# A minibinder against a Por secretion sorting domain

The starting design was a 63-residue minibinder that laid a loop alongside a target strand and a helix across the neighbouring sheet. Its target was the Por secretion system C-terminal sorting domain-containing protein of Riemerella columbipharyngis, possibly a single domain of it. All structures and outcomes here were computed, not measured.

Target sequence: MGQHIPSKSAVLLNNDPPVLMAYPNPAKDIIMLKANDPSIKIKNISFYSIIGVKAMELTVNQTYVEARLDRLQPGKYLVRYTLSDNTQSVKQIIKQ

Starting sequence: PKARPPPAKAHGGTATATLPDGTRLRMDKDKGVRLPPNITEEGFRDVLDQWADWEAAEARARQ

Modelled complex:
Amino acid sequence: MGQHIPSKSAVLLNNDPPVLMAYPNPAKDIIMLKANDPSIKIKNISFYSIIGVKAMELTVNQTYVEARLDRLQPGKYLVRYTLSDNTQSVKQIIKQ
Amino acid sequence: PKARPPPAKAHGGTATATLPDGTRLRMDKDKGVRLPPNITEEGFRDVLDQWADWEAAEARARQ
Repeated sequence: MGQHIPSKSAVLLNNDPPVLMAYPNPAKDIIMLKANDPSIKIKNISFYSIIGVKAMELTVNQTYVEARLDRLQPGKYLVRYTLSDNTQSVKQIIKQ
Repeated sequence: PKARPPPAKAHGGTATATLPDGTRLRMDKDKGVRLPPNITEEGFRDVLDQWADWEAAEARARQ
């Protein structure tokens, strides 16, 4: 079914399905981060303000992560995340 | 909302970021942007800056 999955999965998933869902967006105190593929886990999540300051970082190994945002100032953040297939991506969220 | 029948991206939900070394990255409003594995922290900061610029331009266009 797939022996060296990371390359194959990364190629197949990059253009078609979303790889990470973040909700609610906008978020208040908590945002849920979910990998779209059940075989993929989230390894690292970092929140950057739009000026590039790292405001928060989580190291995990889970498909579904609950992140608390209560220490973040309201505003737009770019969330840098690393998945278990070794890809890194950025997604925008809004903290209220 | 995204006006379909055209795809959601047809309205300009994508853009290209160019890193200082010439690397081009496709930014997608829904999917985000995939980072190259060798990106430097300065390159990553460039991505943040270009994303912020793109978001501002998109906000103007959506009005």

In the binder's loop, Val33 and Leu35 paired backbones with target Val90 and Gln88. From its helix, Phe44, Leu48 and Trp51 covered a patch around target Tyr48 and Leu78, flanked by salt bridges from Glu41 to target Arg80 and Glu55 to target Lys76. Each mutant was made from, and compared with, the best design so far, called the template.

## 1. R34L, F44S, E55S

Predicted affinity fell with R34L, F44S and E55S. Leu34 reached target Pro17, and the serines hydrogen-bonded to target Arg80 and Lys76. These bonds probably did not repay the loss of aromatic packing on target Tyr48 and of the Lys76 salt bridge, though the edits were not separated.

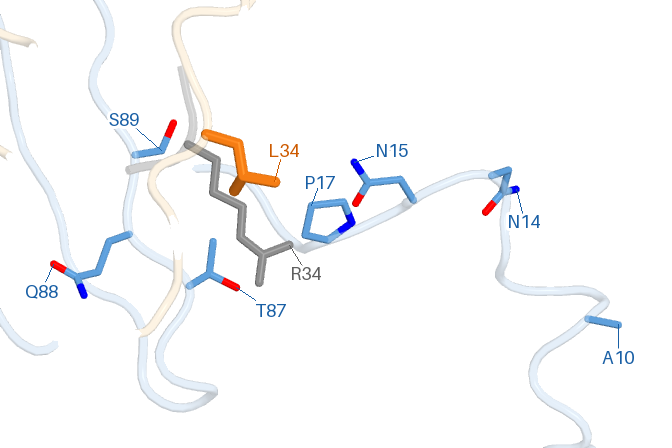
R34L near target Pro17 and Thr87, with the old side chain gray, the new one orange and target residues blue. Dashes in these pictures mark polar contacts in a single prediction; the discussion ignores those that don't recur across predictions.

## 2. L35K

L35K made predicted affinity fall sharply. Leucine had nestled against target Arg80, Gln88, Ser89 and Val90, whereas the mutant could not be placed reliably. A positive charge was probably unwelcome in a partly nonpolar site beside an arginine.

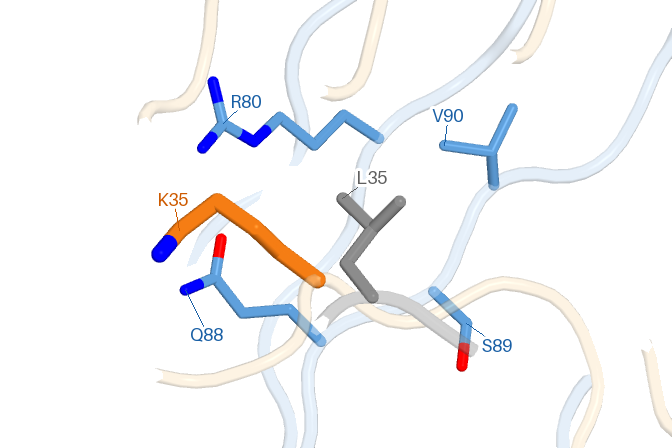
L35K overlaid on the template's pose, beside target Arg80, Gln88 and Val90.

## 3. E41K, L48D, W51I

Together, E41K, L48D and W51I brought a large fall in predicted affinity. No dependable complex emerged. The edits reversed the charge facing target Arg80, put an acid against target Tyr48 and Leu78, and removed the ring that hydrogen-bonded to target Gln92. Any of these could have hurt.

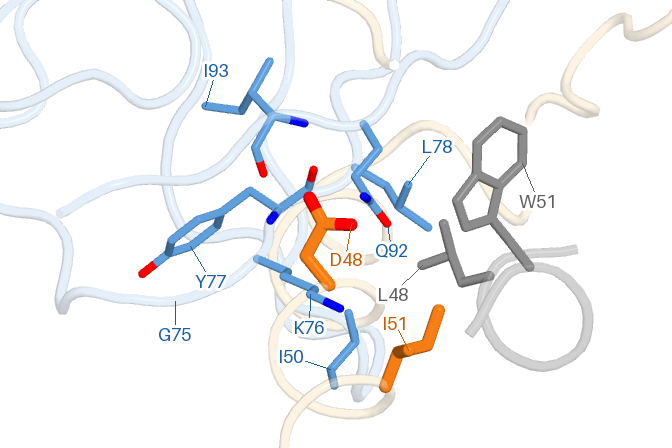
W51I and L48D overlaid on the template's pose, near target Leu78 and Gln92.

## 4. F44L, L48F, E55L

With F44L, L48F and E55L, predicted affinity fell. Phe48 added contacts with target Gly52 and Val90, but Leu44 no longer reached target Tyr48, and Leu55 could not form the salt bridge to target Lys76. The extra packing apparently failed to offset these losses.

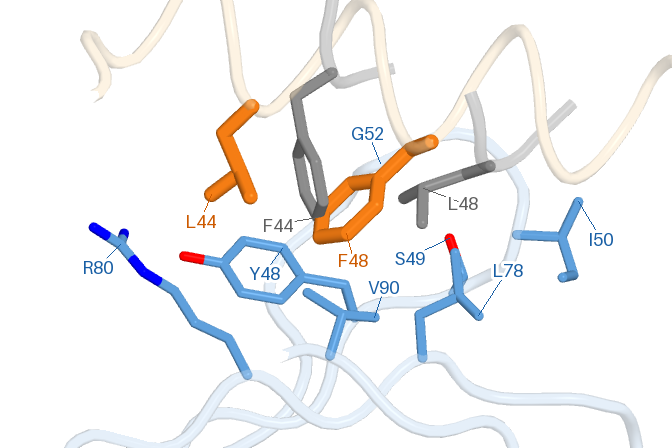
L48F and F44L among target Tyr48, Leu78 and Arg80.

## 5. P5R, K29Q, E55Q

Predicted affinity rose with P5R, K29Q and E55Q, and this mutant became the template. Binder positions 5 and 29 had no lasting target contact before or after. Gln55 gave up the salt bridge to target Lys76 and only grazed target Gln92. The contacts did not explain the gain, but suggested that this bridge was dispensable.

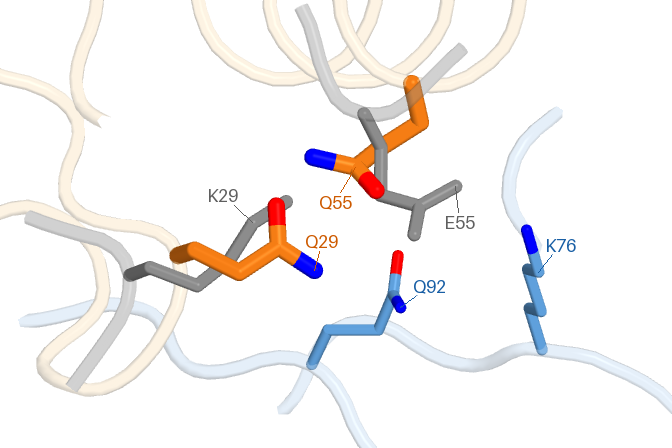
E55Q and K29Q, shown with target Lys76 and Gln92.

## 6. I39F

A steep fall in predicted affinity followed I39F. Both side chains merely brushed target Arg80, yet the binder shifted, bringing its Phe44 onto target Leu78 and its Trp51 onto target Ser49 and Ile50. The larger ring may have disturbed the loop leading into the helix, despite the added contacts.

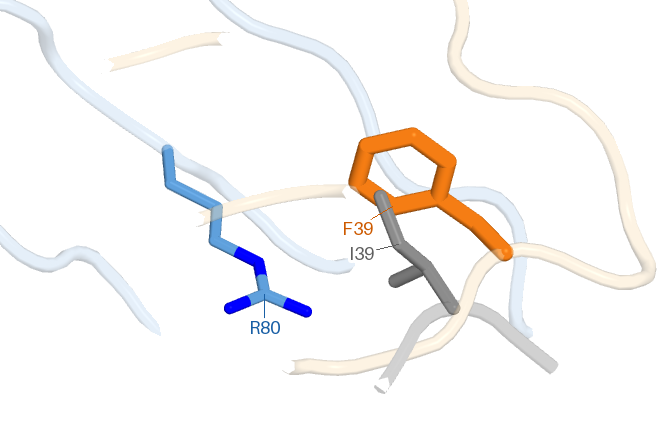
I39F beside target Arg80.

## 7. R34M, L35E, F44L

R34M, L35E and F44L sent predicted affinity far down. In the template, Arg34 lay against target Thr87, while Leu35 and Phe44 both met target Arg80 and Val90. The mutant had no trustworthy pose. Charge at position 35 was a plausible cause, given L35K, but the other edits may have contributed.

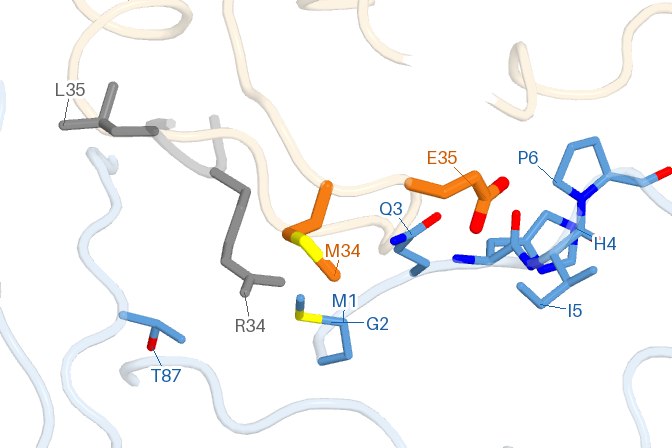
L35E and R34M overlaid on the template's pose, with target Thr87 and Met1 through Pro6.

## 8. R4P

R4P left predicted affinity essentially unchanged, and the template was kept. Neither arginine nor proline engaged the target consistently from this N-terminal loop.

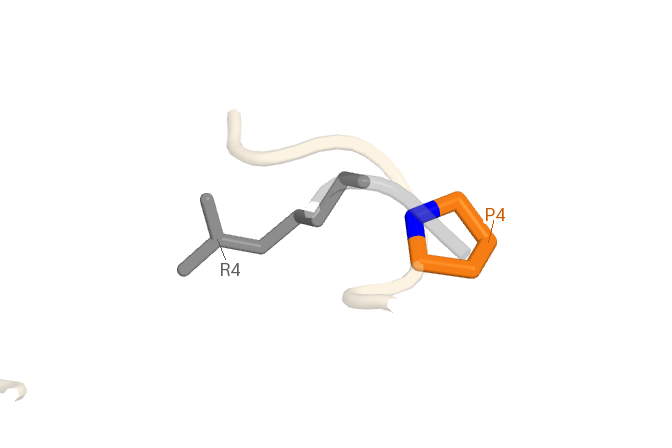
R4P with the template overlaid on the new pose and no target residue close enough to draw.

## 9. G32D, V33L, L48Y

Predicted affinity held about level with G32D, V33L and L48Y, which were not carried forward. Asp32 gained a salt bridge to target Lys91 and a hydrogen bond to target Tyr81. Leu33 kept its backbone pairing and packed against target Val90. The new tyrosine preserved leucine's contacts and hydrogen-bonded to the backbone of target Ser49, Ile50 and Gly52. The cost of stripping water from these polar groups may have cancelled their benefit.

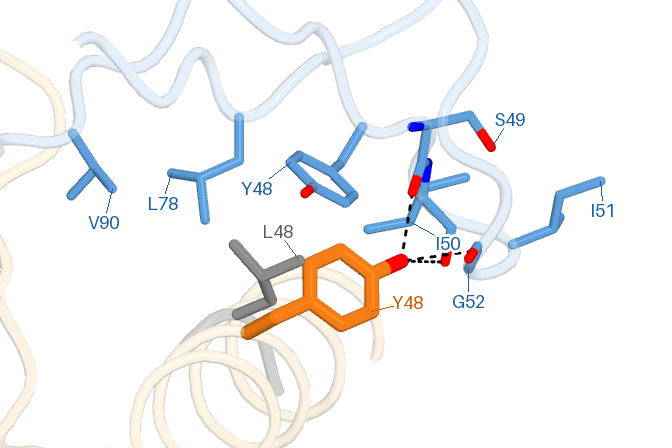
L48Y against target Tyr48, Ser49, Ile50, Gly52 and Leu78.

## 10. A17I

A17I raised predicted affinity and entered the template. Neither residue at this position in the binder's first strand made steady contact with the target. The pose nevertheless moved: binder Met27 met target Leu78, Trp51 reached target Ser49 and Ile50, and Phe44 left target Val90. Isoleucine suits strands and may have improved the binder's internal packing.

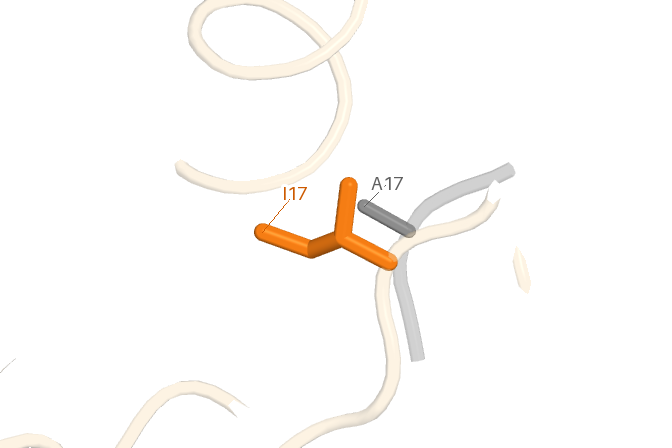
A17I with the earlier binder overlaid on the new pose and no target residue in range.

## 11. R4P

On this template, R4P caused a large fall in predicted affinity. Position 4 still lacked a target partner, but binder Met27 lost target Leu78, Trp51 lost target Ser49, and Arg45 lost its hydrogen bond to the target Gly52 backbone. Other contacts appeared, including binder Arg26 on target Asn15. The effect seemed indirect, and showed that an edit tolerated in one background could be costly in another.

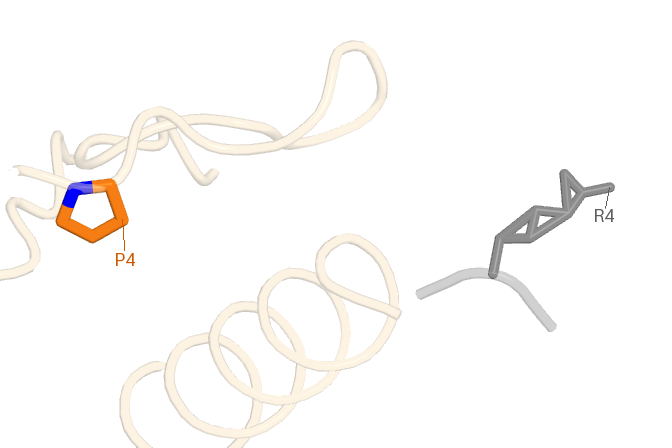
R4P with the template superimposed on the new pose and no target residue nearby.

## 12. K9A

K9A made little difference to predicted affinity and was not retained. This binder loop position had no regular target contact as either lysine or alanine.

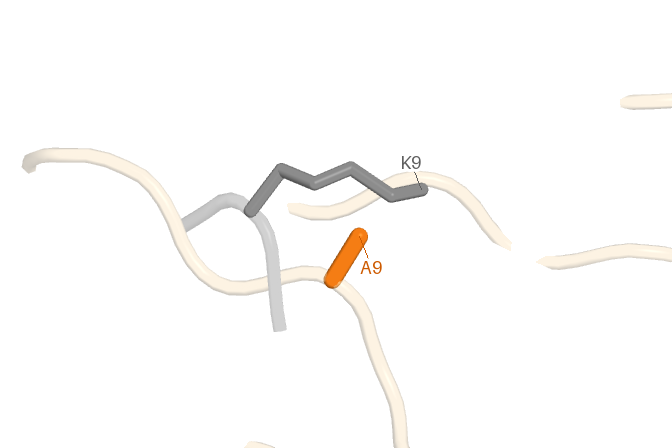
K9A, with no target residue near enough to show.

## 13. H11A

Predicted affinity fell with H11A. Neither side chain held a contact with the target, but binder Met27 came off target Leu78. The loop histidine may have helped support the binder's fold.

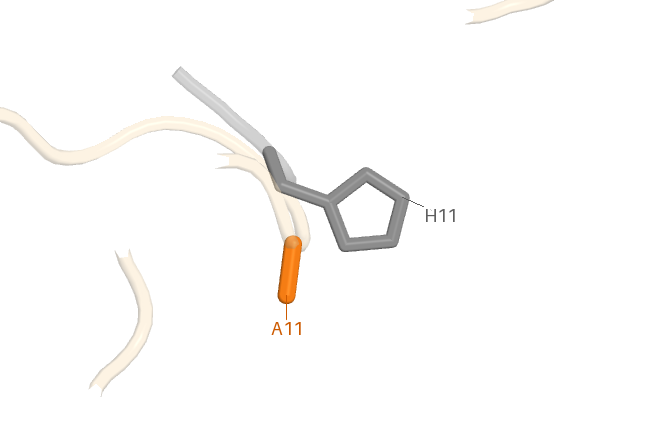
H11A, with no target residue within drawing distance.

## 14. G22L, R34Q, L35Q

The mutant carrying G22L, R34Q and L35Q fell far below the template in predicted affinity. It could not be docked with confidence. Beforehand, Gly22 had no stable target contact and Arg34 only glancing ones, while Leu35 rested on target Gln88, Ser89 and Val90, making its replacement the likeliest cause.

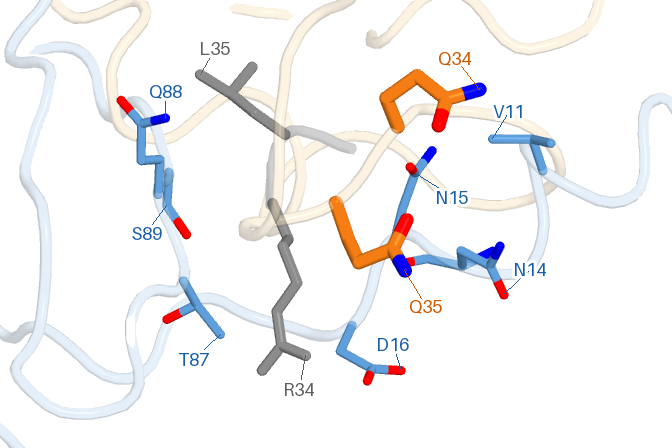
R34Q and L35Q overlaid on the template's pose, near target Asn14 and Thr87 through Val90.

## 15. L35Q

L35Q alone also produced a steep fall in predicted affinity. Again no reliable pose was found. Even an uncharged polar residue failed to replace leucine against target Gln88, Ser89 and Val90, suggesting that this site needed nonpolar packing as well as backbone pairing.

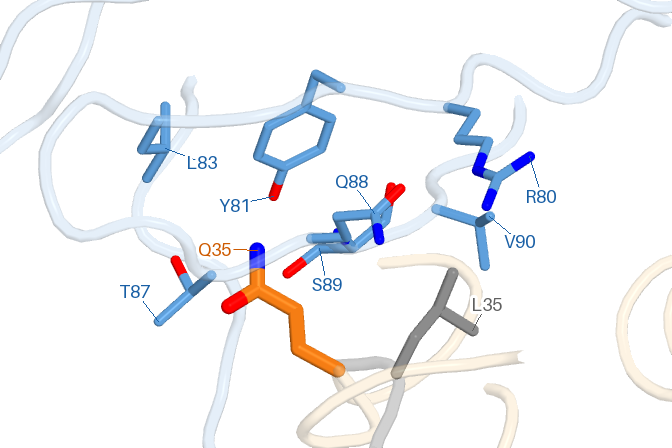
L35Q overlaid on the template's pose, beside target Gln88, Ser89 and Val90.

## 16. E41T

After E41T, predicted affinity fell sharply. Glutamate had formed a salt bridge with target Arg80, whereas the shorter, neutral threonine found no steady partner. The binder shifted, and its Met27, Arg45 and Trp51 each lost a contact. The bridge probably held this end of the helix in place.

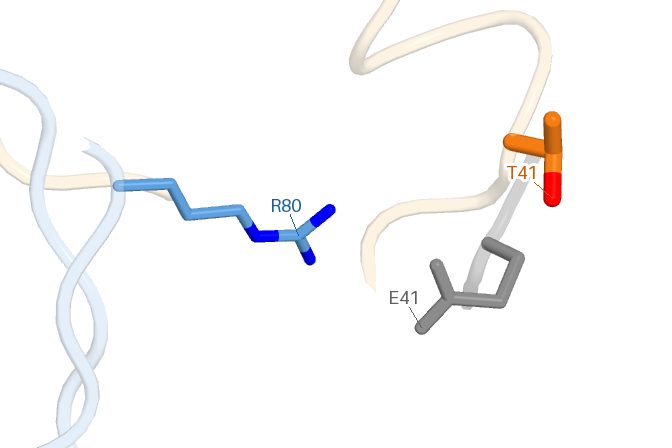
E41T beside target Arg80.

## 17. R4P, P7R, H11A

Combining R4P, P7R and H11A lowered predicted affinity greatly. None of these positions engaged the target steadily in either design, yet binder Met27 left target Leu78 and Trp51 left target Ser49 and Ile50. R4P and H11A had each hurt this template alone, so the part played by P7R remained unknown.

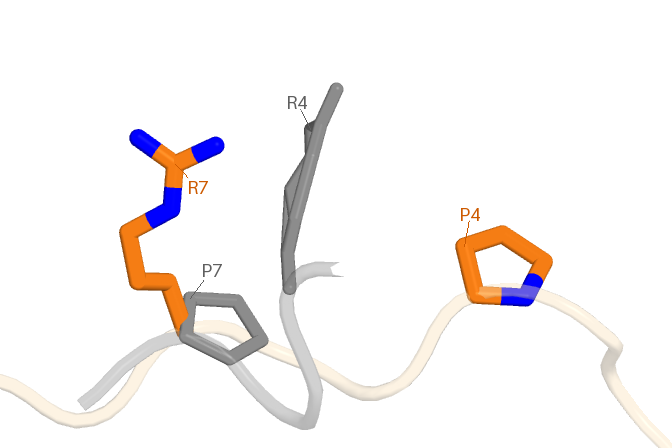
R4P and P7R with the template overlaid on the new pose and no target residue in range.

## 18. R24W, F44E, V47L

Predicted affinity fell a long way with R24W, F44E and V47L. Trp24 lost arginine's packing on target Leu12, and position 47 stayed peripheral. Glu44 gave up target Tyr48 and formed a salt bridge with target Arg80, while binder Glu41 lost its own. The mutant thus seemed to trade one bridge for another while sacrificing aromatic packing, though no edit was isolated.

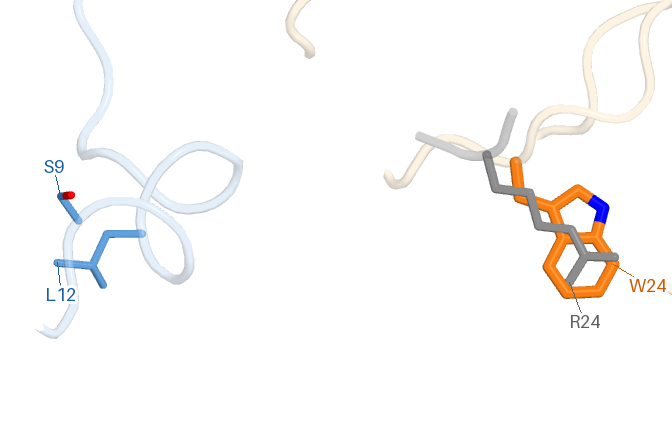
R24W near target Ser9 and Leu12.

## The final design and what the target wanted

The best design was mutant 10, carrying P5R, A17I, K29Q and E55Q. Its predicted affinity was far above that of the start, and its interface was modelled with confidence.

Final sequence: PKARRPPAKAHGGTATITLPDGTRLRMDQDKGVRLPPNITEEGFRDVLDQWADWQAAEARARQ

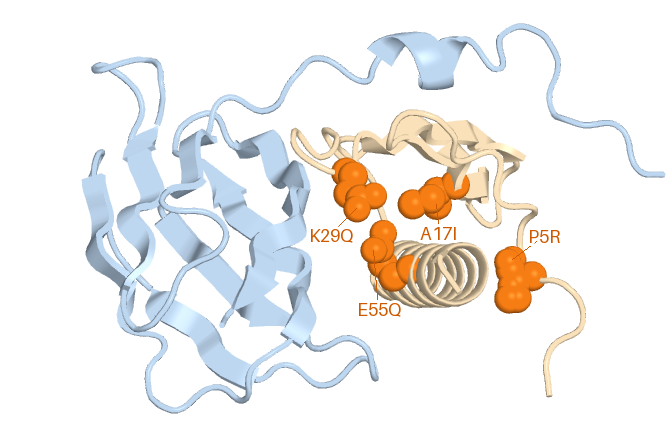
The final complex, with the target pale blue, the binder pale orange and side chains changed from the start as orange spheres.

The predictions favored a binder loop pairing its backbone with target Gln88 and Val90, with nonpolar Leu35 as its anchor. On the helix, they favored acidic Glu41 facing target Arg80, aromatic Phe44 on target Tyr48 and Arg80, and a large uncharged residue at 48 over target Tyr48 and Leu78. Binder Trp51 spread across target Ile50, Leu78 and Gln92, although the evidence for positions 44, 48 and 51 came only from combined edits. Neutral, polar Gln55 sufficed, hydrogen-bonding to target Lys76 and Gln92 in the final model.

Away from the interface, the predictions favored Ile17 and keeping Arg4 and His11, a combination that accompanied binder Met27 packing on target Leu78. They disfavored polar or charged residues at 35, phenylalanine at 39, loss of the acid at 41, and every combination that removed Phe44. Extra contacts alone were a poor guide to predicted affinity.